# A nanobody against the strands and loops of GrlR

The binder covered a patch of β-strands and adjoining loops on the negative regulator GrlR. Valine, leucine and isoleucine side chains offered nonpolar packing there, interspersed with amides that could form hydrogen bonds and with acidic and basic residues.

Target sequence: MHEVKMRDGIYFVKFKSTIQDFGEGTVVVKDGVVNGGDYGFTYRGRVENNLLKLNAKQHDRNVVSVFGDISDYELILEVKPTDTGYDLVGNTEAIPGVVIQVKAKFIGDQLA

Starting nanobody: QVQLQESGGGSVQAGGSLTLSCAASGYTDSIIEMGWFRQAPGKENEGVAAIIISRGSLTYADSVKGRFTISRDNAKDTVYLRMNSLKPEDTAIYYCASVDLPDFDSDMKIYWGQGTQVTVSS

Modelled complex:
């Protein structure tokens, strides 16, 4: 059994779902912990057993989520390494039947 | 290309049960999720239940938890939605959907069935 560990660092992330096209943001990964955000949401999560459990919480009430008027939800994403970072695919219990695809590009080391 | 064929819709009295089925055919090897959406009159389309194929995980809308059960026959590429304790609020057109993703970096493709009417009278 191989466990995927995300490399520590700063990532540019692009989101796509079956119901809405793109969103973009920045996250920092440290020891399997993911923190970051975008224009409207704060992202916090942890990678365990090749899965990223990522919470998204609205910080700007004027920004509607990909999933409509949901202000706090959890994504469960399977993680696969790529040449430039990671691709992730998963779901949220907040909206059954929606698939989320994330492309995470490593963009640099974080300050130690 | 994936084709989806729904069946099992109809009319029942409140408290009754129905089972919907959805058979997938065509190029089914890259299907990563199958599930059900519904659209009630005057309402937006909403997800009802889904099976994540790779993990066998099930998801349900809060409004149907404990009443609806999704299951899959892996040998036949068929999913089922058993609907118990039906309420008039469950009246809708139910659509089967599948998501095809050959590789994590591929474009997602979603396929829809034609829909099947479920009507629950009080």
């Amino acid at each position: 059994m191989h466990e995927v560990k995300m490399r520590d660092g700063i990532y540019f992330v692009k989101f796509k779902s079956t119901i809405q096209d793109f969103g973009e943001g920045t996250v920092v990964v440290k020891d399997g912990v993911v923190n970051g955000g975008d224009y409207g949401f704060t992202y916090r999560g942890r990678v365990e057993n090749n899965l990223l459990k990522l919470n998204a919480k609205q910080h700007d009430r004027n920004v509607v989520s990909v999933f409509g008027d949901i202000s706090d939800y959890e994504l469960i994403l399977e993680v696969k390494p790529t040449d430039t970072g990671y691709d992730l695919v998963g779901n949220t219990e907040a909206i059954p039947g929606v698939v989320i695809q994330v492309k995470a590009k490593f963009i640099g080391d974080q300050l130690a | 290309q994936v084709q989806l064929q729904e069946s099992g819709g109809g009319s029942v009295q409140a408290g009754g049960s129905l089972t919907l089925s959805c058979a997938a055919s065509g190029y089914t090897d890259s299907i990563i999720e199958m599930g059900w959406f519904r659209q009630a009159p005057g309402k937006e389309n909403e997800g009802v239940a889904a099976i994540i194929i790779s993990r066998g995980s099930l998801t349900y809308a809060d409004s149907v938890k404990g009443r609806f059960t999704i299951s899959r026959d892996n040998a036949k590429d068929t999913v089922y939605l058993r609907m118990n304790s039906l309420k008039p609020e469950d009246t809708a057109i139910y659509y089967c959907a599948s998501v095809d993703l050959p590789d994590f970096d591929s474009d997602m493709k979603i396929y829809w069935g034609q829909g099947t009417q479920v009507t629950v009278s009080s």

All structures and binding effects described here were computed, and none was measured. Residues are numbered sequentially along each chain, without an antibody numbering scheme.

At the start, the binder's first recognition loop, CDR1, met target Asn91, Gly97 and Val99. CDR2 reached target Leu51, Asn91, Glu93 and Pro96, while CDR3 spread from target Lys16 and Thr18 across Gln101 to Asp87 and Glu78. Each variant was made from the running best and compared with it.

## CDR3 beside target Thr18

The predicted verdict on Met108Gln was greatly reduced binding. This CDR3 methionine had rested against target Lys16, Ser17, Thr18, Val99 and Gln101, and with glutamine the binder could not be placed reliably. Glutamine has similar reach but ends in a polar amide, which suggested that the site preferred a nonpolar side chain. The starting design remained the running best.

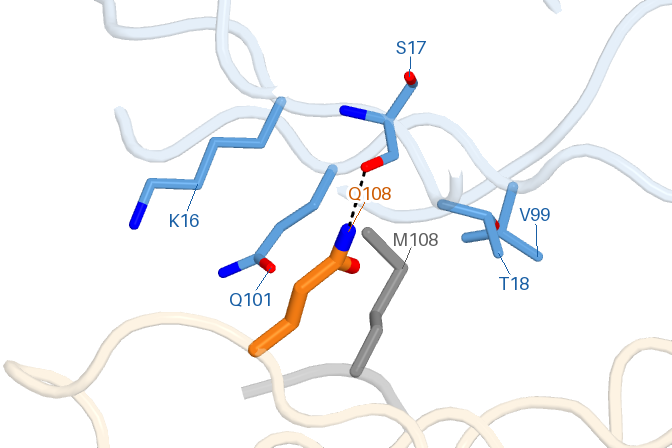
Met108Gln is shown with target Lys16, Ser17, Thr18, Val99 and Gln101, with the old side chain gray, the new one orange and target residues blue, as in all close-ups. Each close-up shows one of several predicted models, with close polar atoms joined by dashes; the description keeps to bonds found in a majority of the models.

## CDR2 around target Asn91

After Arg55Ser, Ser57Asn and Thr59Val, the binder was predicted to bind more tightly. Ser55 gave up most of arginine's contact with target Leu51. Asn57, however, met target Ile76 and hydrogen-bonded to Asn91, where serine had held no lasting contact. Val59 kept threonine's contacts with target Glu93 and Pro96 and added Asn91 and Thr92. Fuller coverage around Asn91 plausibly helped, although no single replacement could take the credit. All three were carried forward.

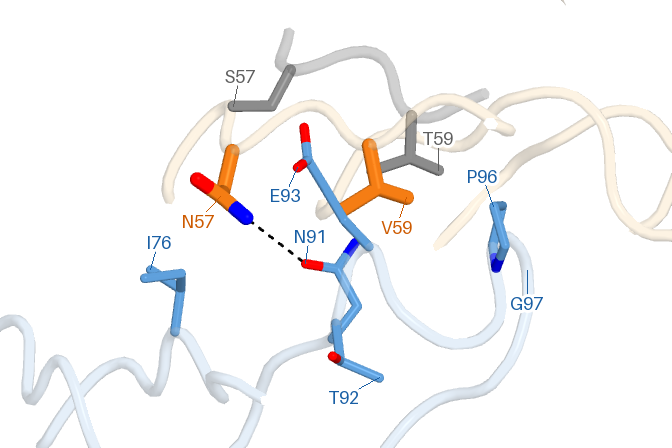
Thr59Val and Ser57Asn are shown with target Ile76, Asn91, Thr92, Glu93, Pro96 and Gly97.

Asn57Ser on the binder sent predicted binding far below the running best. The reversion removed contact with target Ile76 and Asn91. Binder Ser54 also lost its hydrogen bond to target Glu78, and binder Val59 left target Asn91. Despite some new contacts in the other loops, the penalty may have reflected this wider loosening of CDR2. Asn57 stayed.

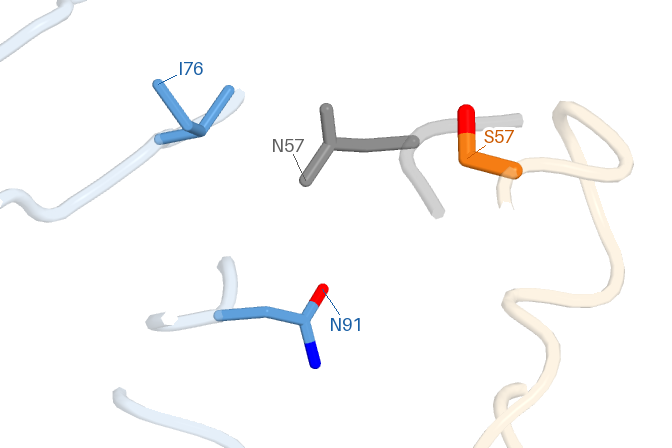
Asn57Ser is shown with target Ile76 and Asn91.

## The strands carrying target Val89 and Gln101

Once Phe104Lys was made, the binder was expected to grip far more loosely than the running best. The CDR3 phenylalanine had lain against target Asp87, Leu88, Gln101, Val102 and Lys103, with its backbone hydrogen-bonded to Gln101. Lysine gave no dependable bound model. A flexible, charged chain probably could not stand in for the broad ring, even with target Asp87 nearby. Phe104 was retained.

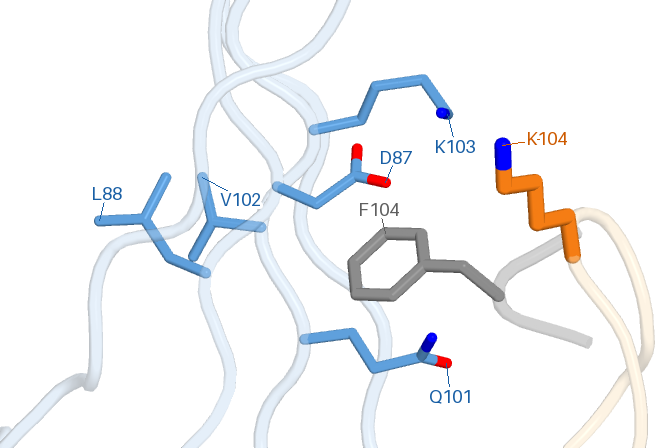
Phe104Lys is shown with target Asp87, Leu88, Gln101, Val102 and Lys103, with the variant laid onto the earlier design's pose.

Ile52Ser with Leu101Thr brought no clear change in predicted binding. Ile52 in CDR2 had contacted target Gly90 and Asn91, and Leu101 in CDR3 had contacted target Gln101. The smaller, polar replacements only grazed Asn91 and Gln101, so the original packing seemed to contribute little. Neither was adopted.

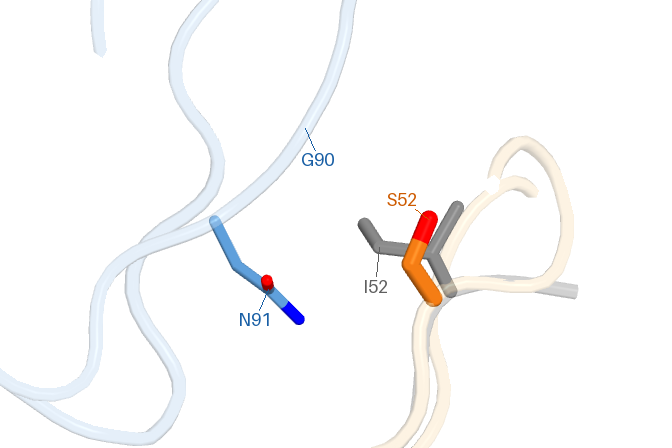
Ile52Ser is shown with target Gly90 and Asn91.

## The target loop from Glu93 to Val99

The computed outcome for Ser55Glu, Leu58Ile and Val99Lys, relative to the running best, was a large loss. Binder Val99 in CDR3 had sat against target Thr18 and Val99, whereas the two CDR2 residues had hardly reached the target. No reliable complex emerged. Burying lysine's charge, or bringing glutamate near target Glu78, could have been responsible. The set was dropped.

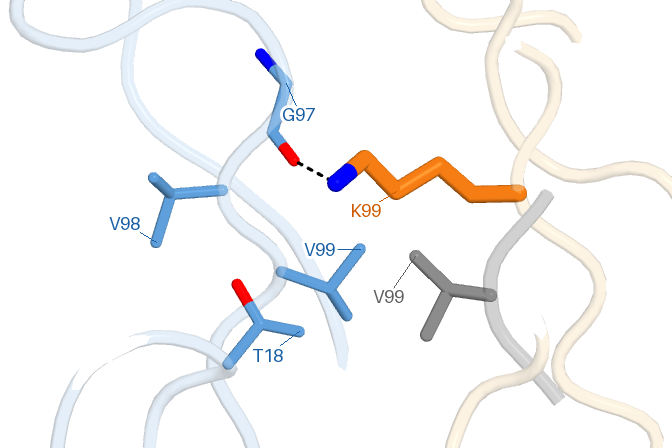
Binder Val99Lys is shown with target Thr18, Gly97, Val98 and Val99.

The verdict on Glu33Val with Leu58Lys was sharply reduced binding in the prediction. Glu33 in CDR1 had hydrogen-bonded to target Asn91 while lying against Gly97 and Val99, and binder Leu58 had only brushed target Glu93. The variant's placement was uncertain. Valine cannot make that side-chain hydrogen bond, a plausible cost, though the lysine's effect was not separated. Both were discarded.

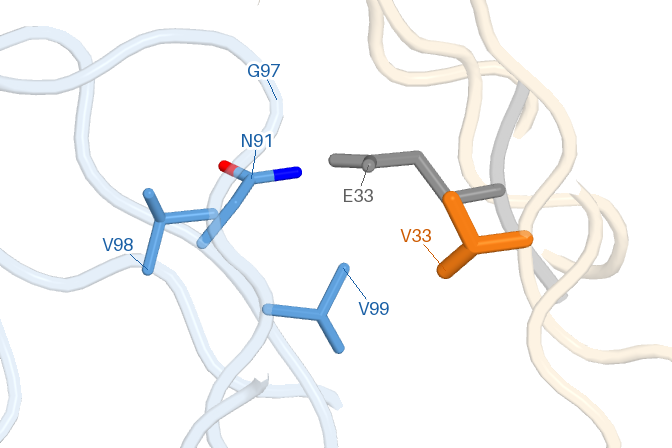
Glu33Val is shown with target Asn91, Gly97, Val98 and Val99.

## CDR3 along target Gln101 and Lys103

After Ser106Thr, the binder was predicted to bind much as before. Both residues merely skimmed target Lys16 and Gln101, so the added methyl group apparently had little to engage or obstruct. Ser106 stayed.

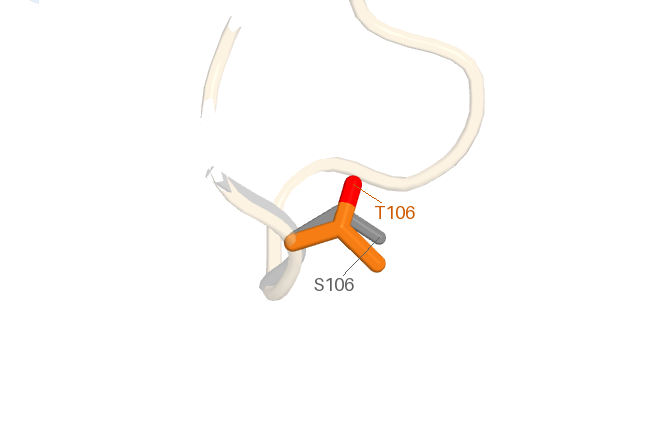
Ser106Thr is shown with no target residue close enough to be drawn.

Glu33Ile, Phe104Trp and Asp105Pro on the binder put modelled binding far below the running best. No trustworthy bound arrangement was found. Isoleucine could not preserve the hydrogen bond to target Asn91, nor proline the salt bridge from binder Asp105 to target Lys103. The larger ring and proline's restricted backbone might also have distorted CDR3. These possible causes could not be separated, and none of the replacements was kept.

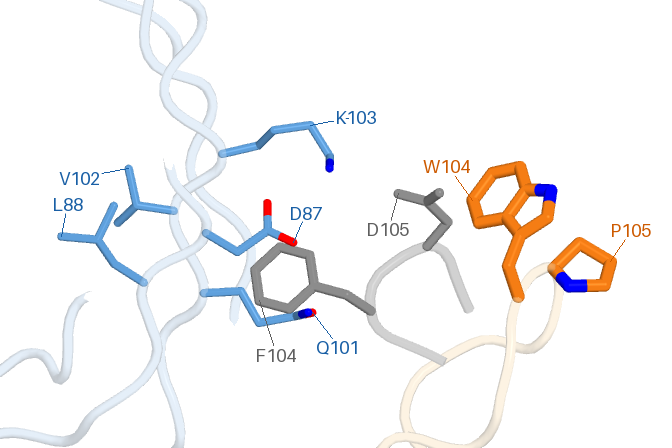
Phe104Trp and Asp105Pro are shown with target Asp87, Leu88, Gln101, Val102 and Lys103, with the variant laid onto the earlier design's pose.

## The target strand from Asp87 to Asn91

Once Ile52Met was made, the binder was expected to grip more tightly than the running best. Methionine preserved contact with target Gly90 and Asn91 and extended to Val89, while binder framework residue Lys65 gained contact with target Glu93. Since the earlier variant with serine here had cost little, the benefit probably came from a long, unbranched chain reaching nonpolar surface that isoleucine had missed. Met52 joined the running best.

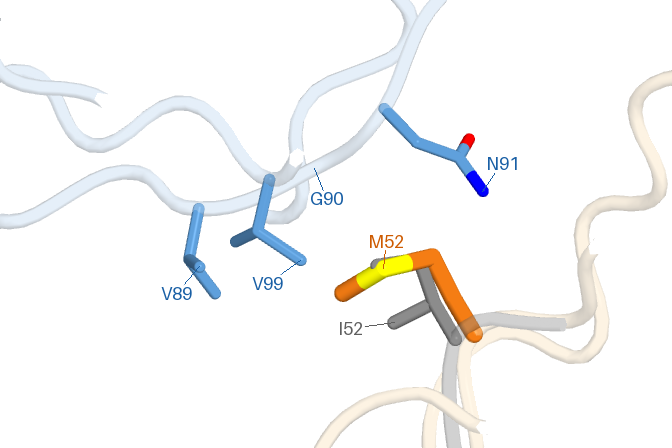
Ile52Met is shown with target Val89, Gly90, Asn91 and Val99.

Ala50Lys, Asn57Leu and Leu101Val made a much worse predicted binder. Ala50 in CDR2 had sat just within reach of target Asn91 and Gly97, where lysine may have been too bulky. Leucine lacked Asn57's ability to hydrogen-bond to target Asn91, and valine shortened the side chain facing target Gln101. Without a credible model of the complex, the cause stayed unresolved, and all three were dropped.

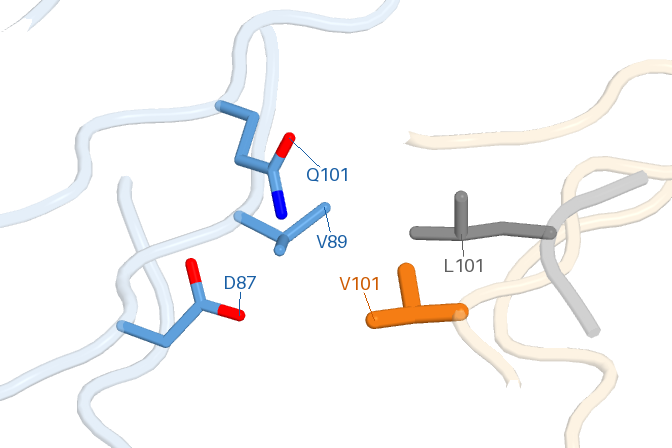
Leu101Val is shown with target Asp87, Val89 and Gln101.

The predicted outcome for Val59Thr with Phe104Pro, against the running best, was a loss. Threonine touched the same target residues as the similarly shaped valine. Proline made backbone hydrogen bonds to target Gln101 and Lys103, but of the ring's packing partners it retained only Asp87. That shrunken footprint seemed the likelier cause, and a salt bridge gained between binder Asp107 and target Lys16 did not rescue the variant. The pair was set aside.

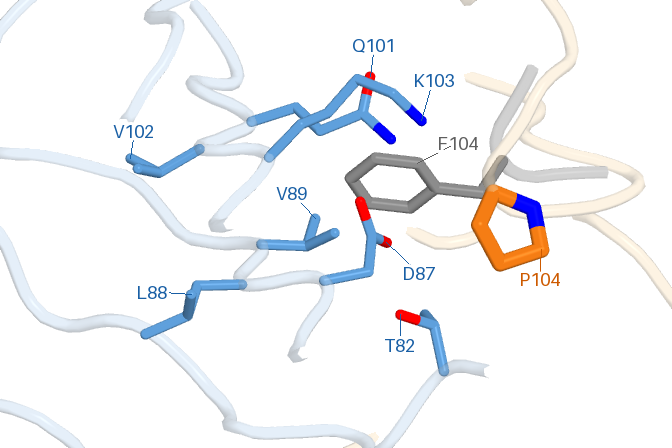
Phe104Pro is shown with target Thr82, Asp87, Leu88, Val89, Gln101, Val102 and Lys103.

## CDR1 between target Asn91 and Gly97

The computed verdict on Glu33Tyr, Asn57Thr and Leu101Ile was greatly reduced binding. Binder Glu33 and Asn57 had each hydrogen-bonded to target Asn91, and binder Leu101 had leaned on target Gln101. The variant could not be positioned with confidence. Tyrosine may have crowded the site while threonine fell short of it, but neither effect was isolated. The running best was unchanged.

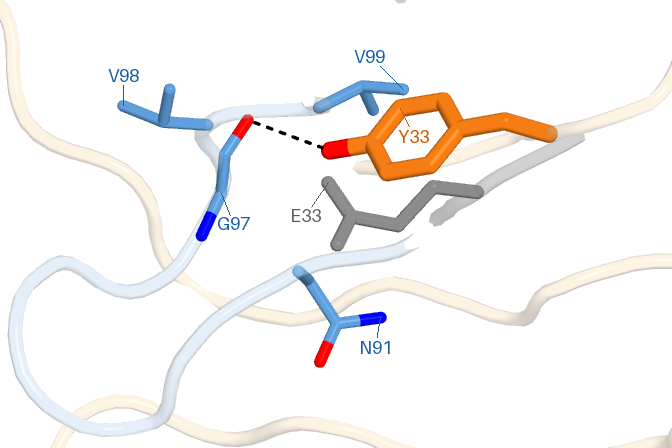
Glu33Tyr is shown with target Asn91, Gly97, Val98 and Val99.

After Glu33Gln and Leu58Ile, the binder was predicted to bind more tightly. Gln33 kept the hydrogen bond to target Asn91 and the packing against Gly97 and Val99, and added a hydrogen bond to the Gly97 backbone. Unlike charged glutamate, glutamine can donate as well as accept hydrogen bonds, and it is easier to bury. That made it the likelier contributor, since binder position 58 held no lasting contact before or after, although an indirect effect of isoleucine remained possible. Both were carried forward.

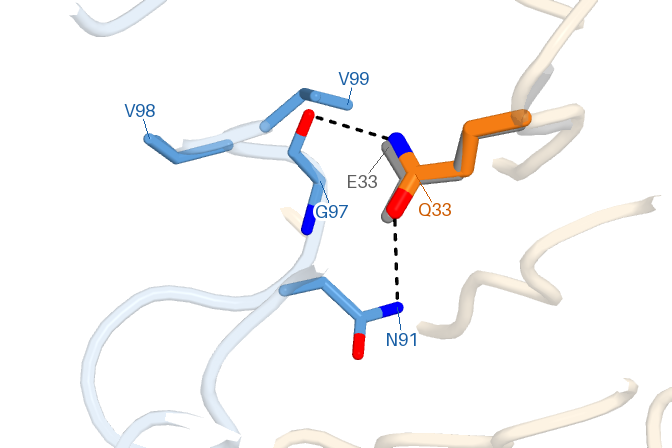
Glu33Gln is shown with target Asn91, Gly97, Val98 and Val99.

## CDR2 beside target Ile76 and Glu78

Ser55Arg on the binder left predicted binding about level with the running best. Where serine had made only glancing contact, arginine lay against target Leu51 and Glu78, hydrogen-bonded to the Asn49 backbone, and bonded through its own backbone to Glu78. Binder Ser54 lost its bond to Glu78, however. That exchange, or the cost of ordering a long side chain, may have cancelled the benefit. Ser55 stayed.

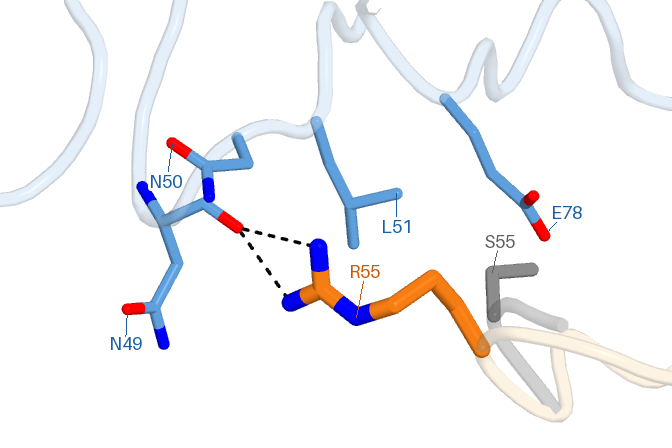
Ser55Arg is shown with target Asn49, Asn50, Leu51 and Glu78.

Once Asn57Gly was made, the binder was expected to grip about as tightly as the running best. Glycine gave up the contact with target Ile76 and the hydrogen bond to Asn91, so losing these could not alone explain the earlier serine result. Binder Ser54 again released target Glu78, but this time binder Ser55 took over through packing and hydrogen bonds. Glycine's flexibility may have allowed that adjustment, though the surrounding design had also changed. Asn57 was retained.

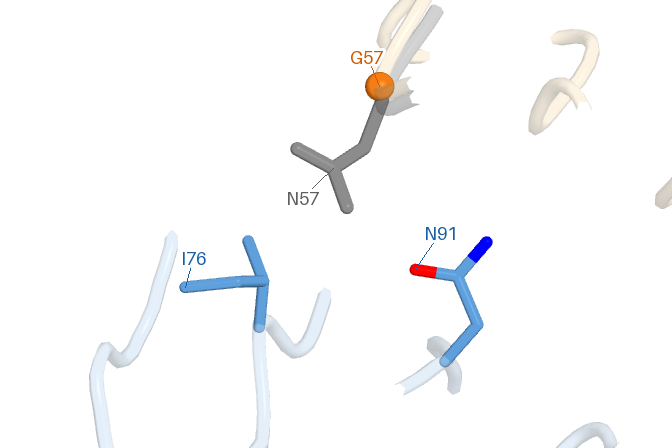
Asn57Gly is shown with target Ile76 and Asn91.

## The flanks at target Pro96 and Lys103

Val59Gly with Phe104Gly gave a far worse binder in the prediction. Gly59 kept only faint contact with target Asn91, Glu93 and Pro96, and Gly104 had no stable hold on the strands that the ring had covered. Binder Gln33 also lost its bond to target Asn91, and binder Met52 left target Val89. Removing both side chains apparently unsettled the interface between them. Neither replacement was kept.

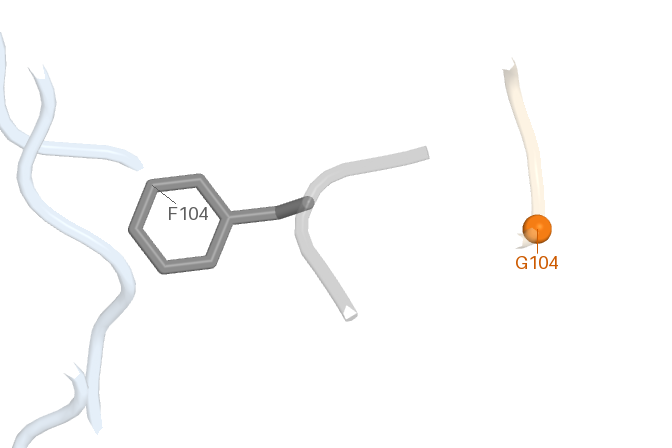
Phe104Gly is shown with the old binder laid onto the new pose and no target residue close enough to be drawn.

The modelled outcome for Ser54Ala with Asp105Lys, compared with the running best, was a wash. Alanine lost the hydrogen bond to target Glu78, but binder Ser55 again stepped in. Lysine gave up the salt bridge to target Lys103 and scarcely reached it, suggesting that this charge pair added little, as is common where water competes. Neither was adopted.

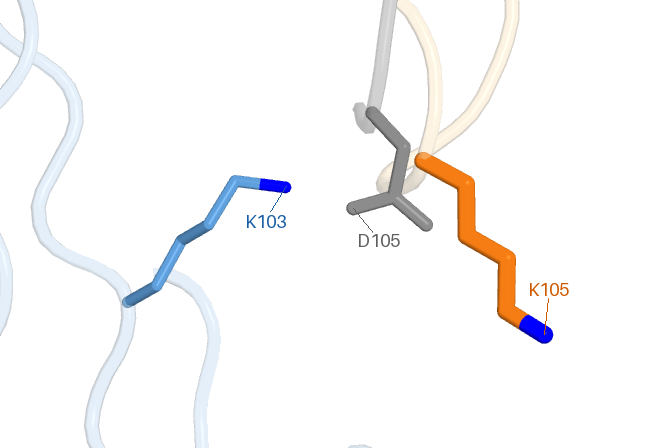
Asp105Lys is shown with target Lys103.

## The interface as a whole

The overall best design carried Glu33Gln, Ile52Met, Arg55Ser, Ser57Asn, Leu58Ile and Thr59Val. It was predicted to bind far better than the starting nanobody, and its interface was modelled with confidence.

Best design: QVQLQESGGGSVQAGGSLTLSCAASGYTDSIIQMGWFRQAPGKENEGVAAIMISSGNIVYADSVKGRFTISRDNAKDTVYLRMNSLKPEDTAIYYCASVDLPDFDSDMKIYWGQGTQVTVSS

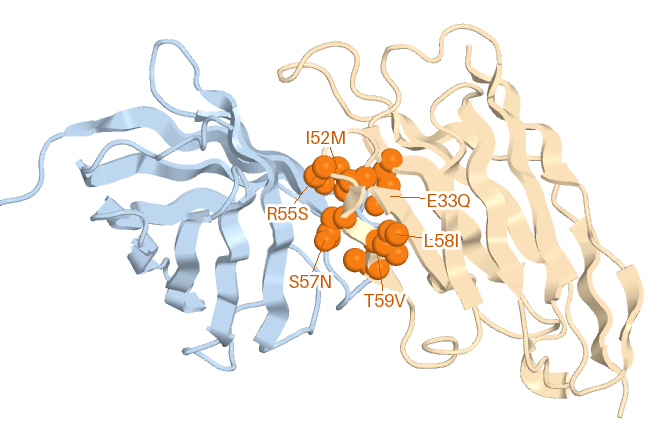
The whole final complex is shown with the target pale blue, the binder pale orange and the side chains that differ from the start as orange spheres.

The predictions favored broad nonpolar packing from CDR3, with binder Phe104 across the strands bearing target Asp87 and Gln101, and binder Met108 beside target Thr18 and Val99. Around target Asn91, they favored a mixture of binder side chains: a long hydrogen-bonding one at 33, with glutamine in the best design, methionine at 52 to reach target Val89, and compact valine at 59. Position 57 suited asparagine and tolerated glycine. Support for Met52 came from a single replacement, whereas Gln33 and Val59 were judged only in combinations.

The clearest binder replacements to avoid were Met108Gln, Phe104Lys and Asn57Ser, each of which alone caused a large predicted loss. Every combination that removed Phe104, put a hydrophobic or aromatic residue at 33, or introduced lysine at 50, 58 or 99 also fared worse, though individual blame remained uncertain. Binder positions 54, 55, 101, 105 and 106 each tolerated some change. Overall, the predictions favored preserving the nonpolar packing and the hydrogen bonding around target Asn91 over adding polar contacts at the rim.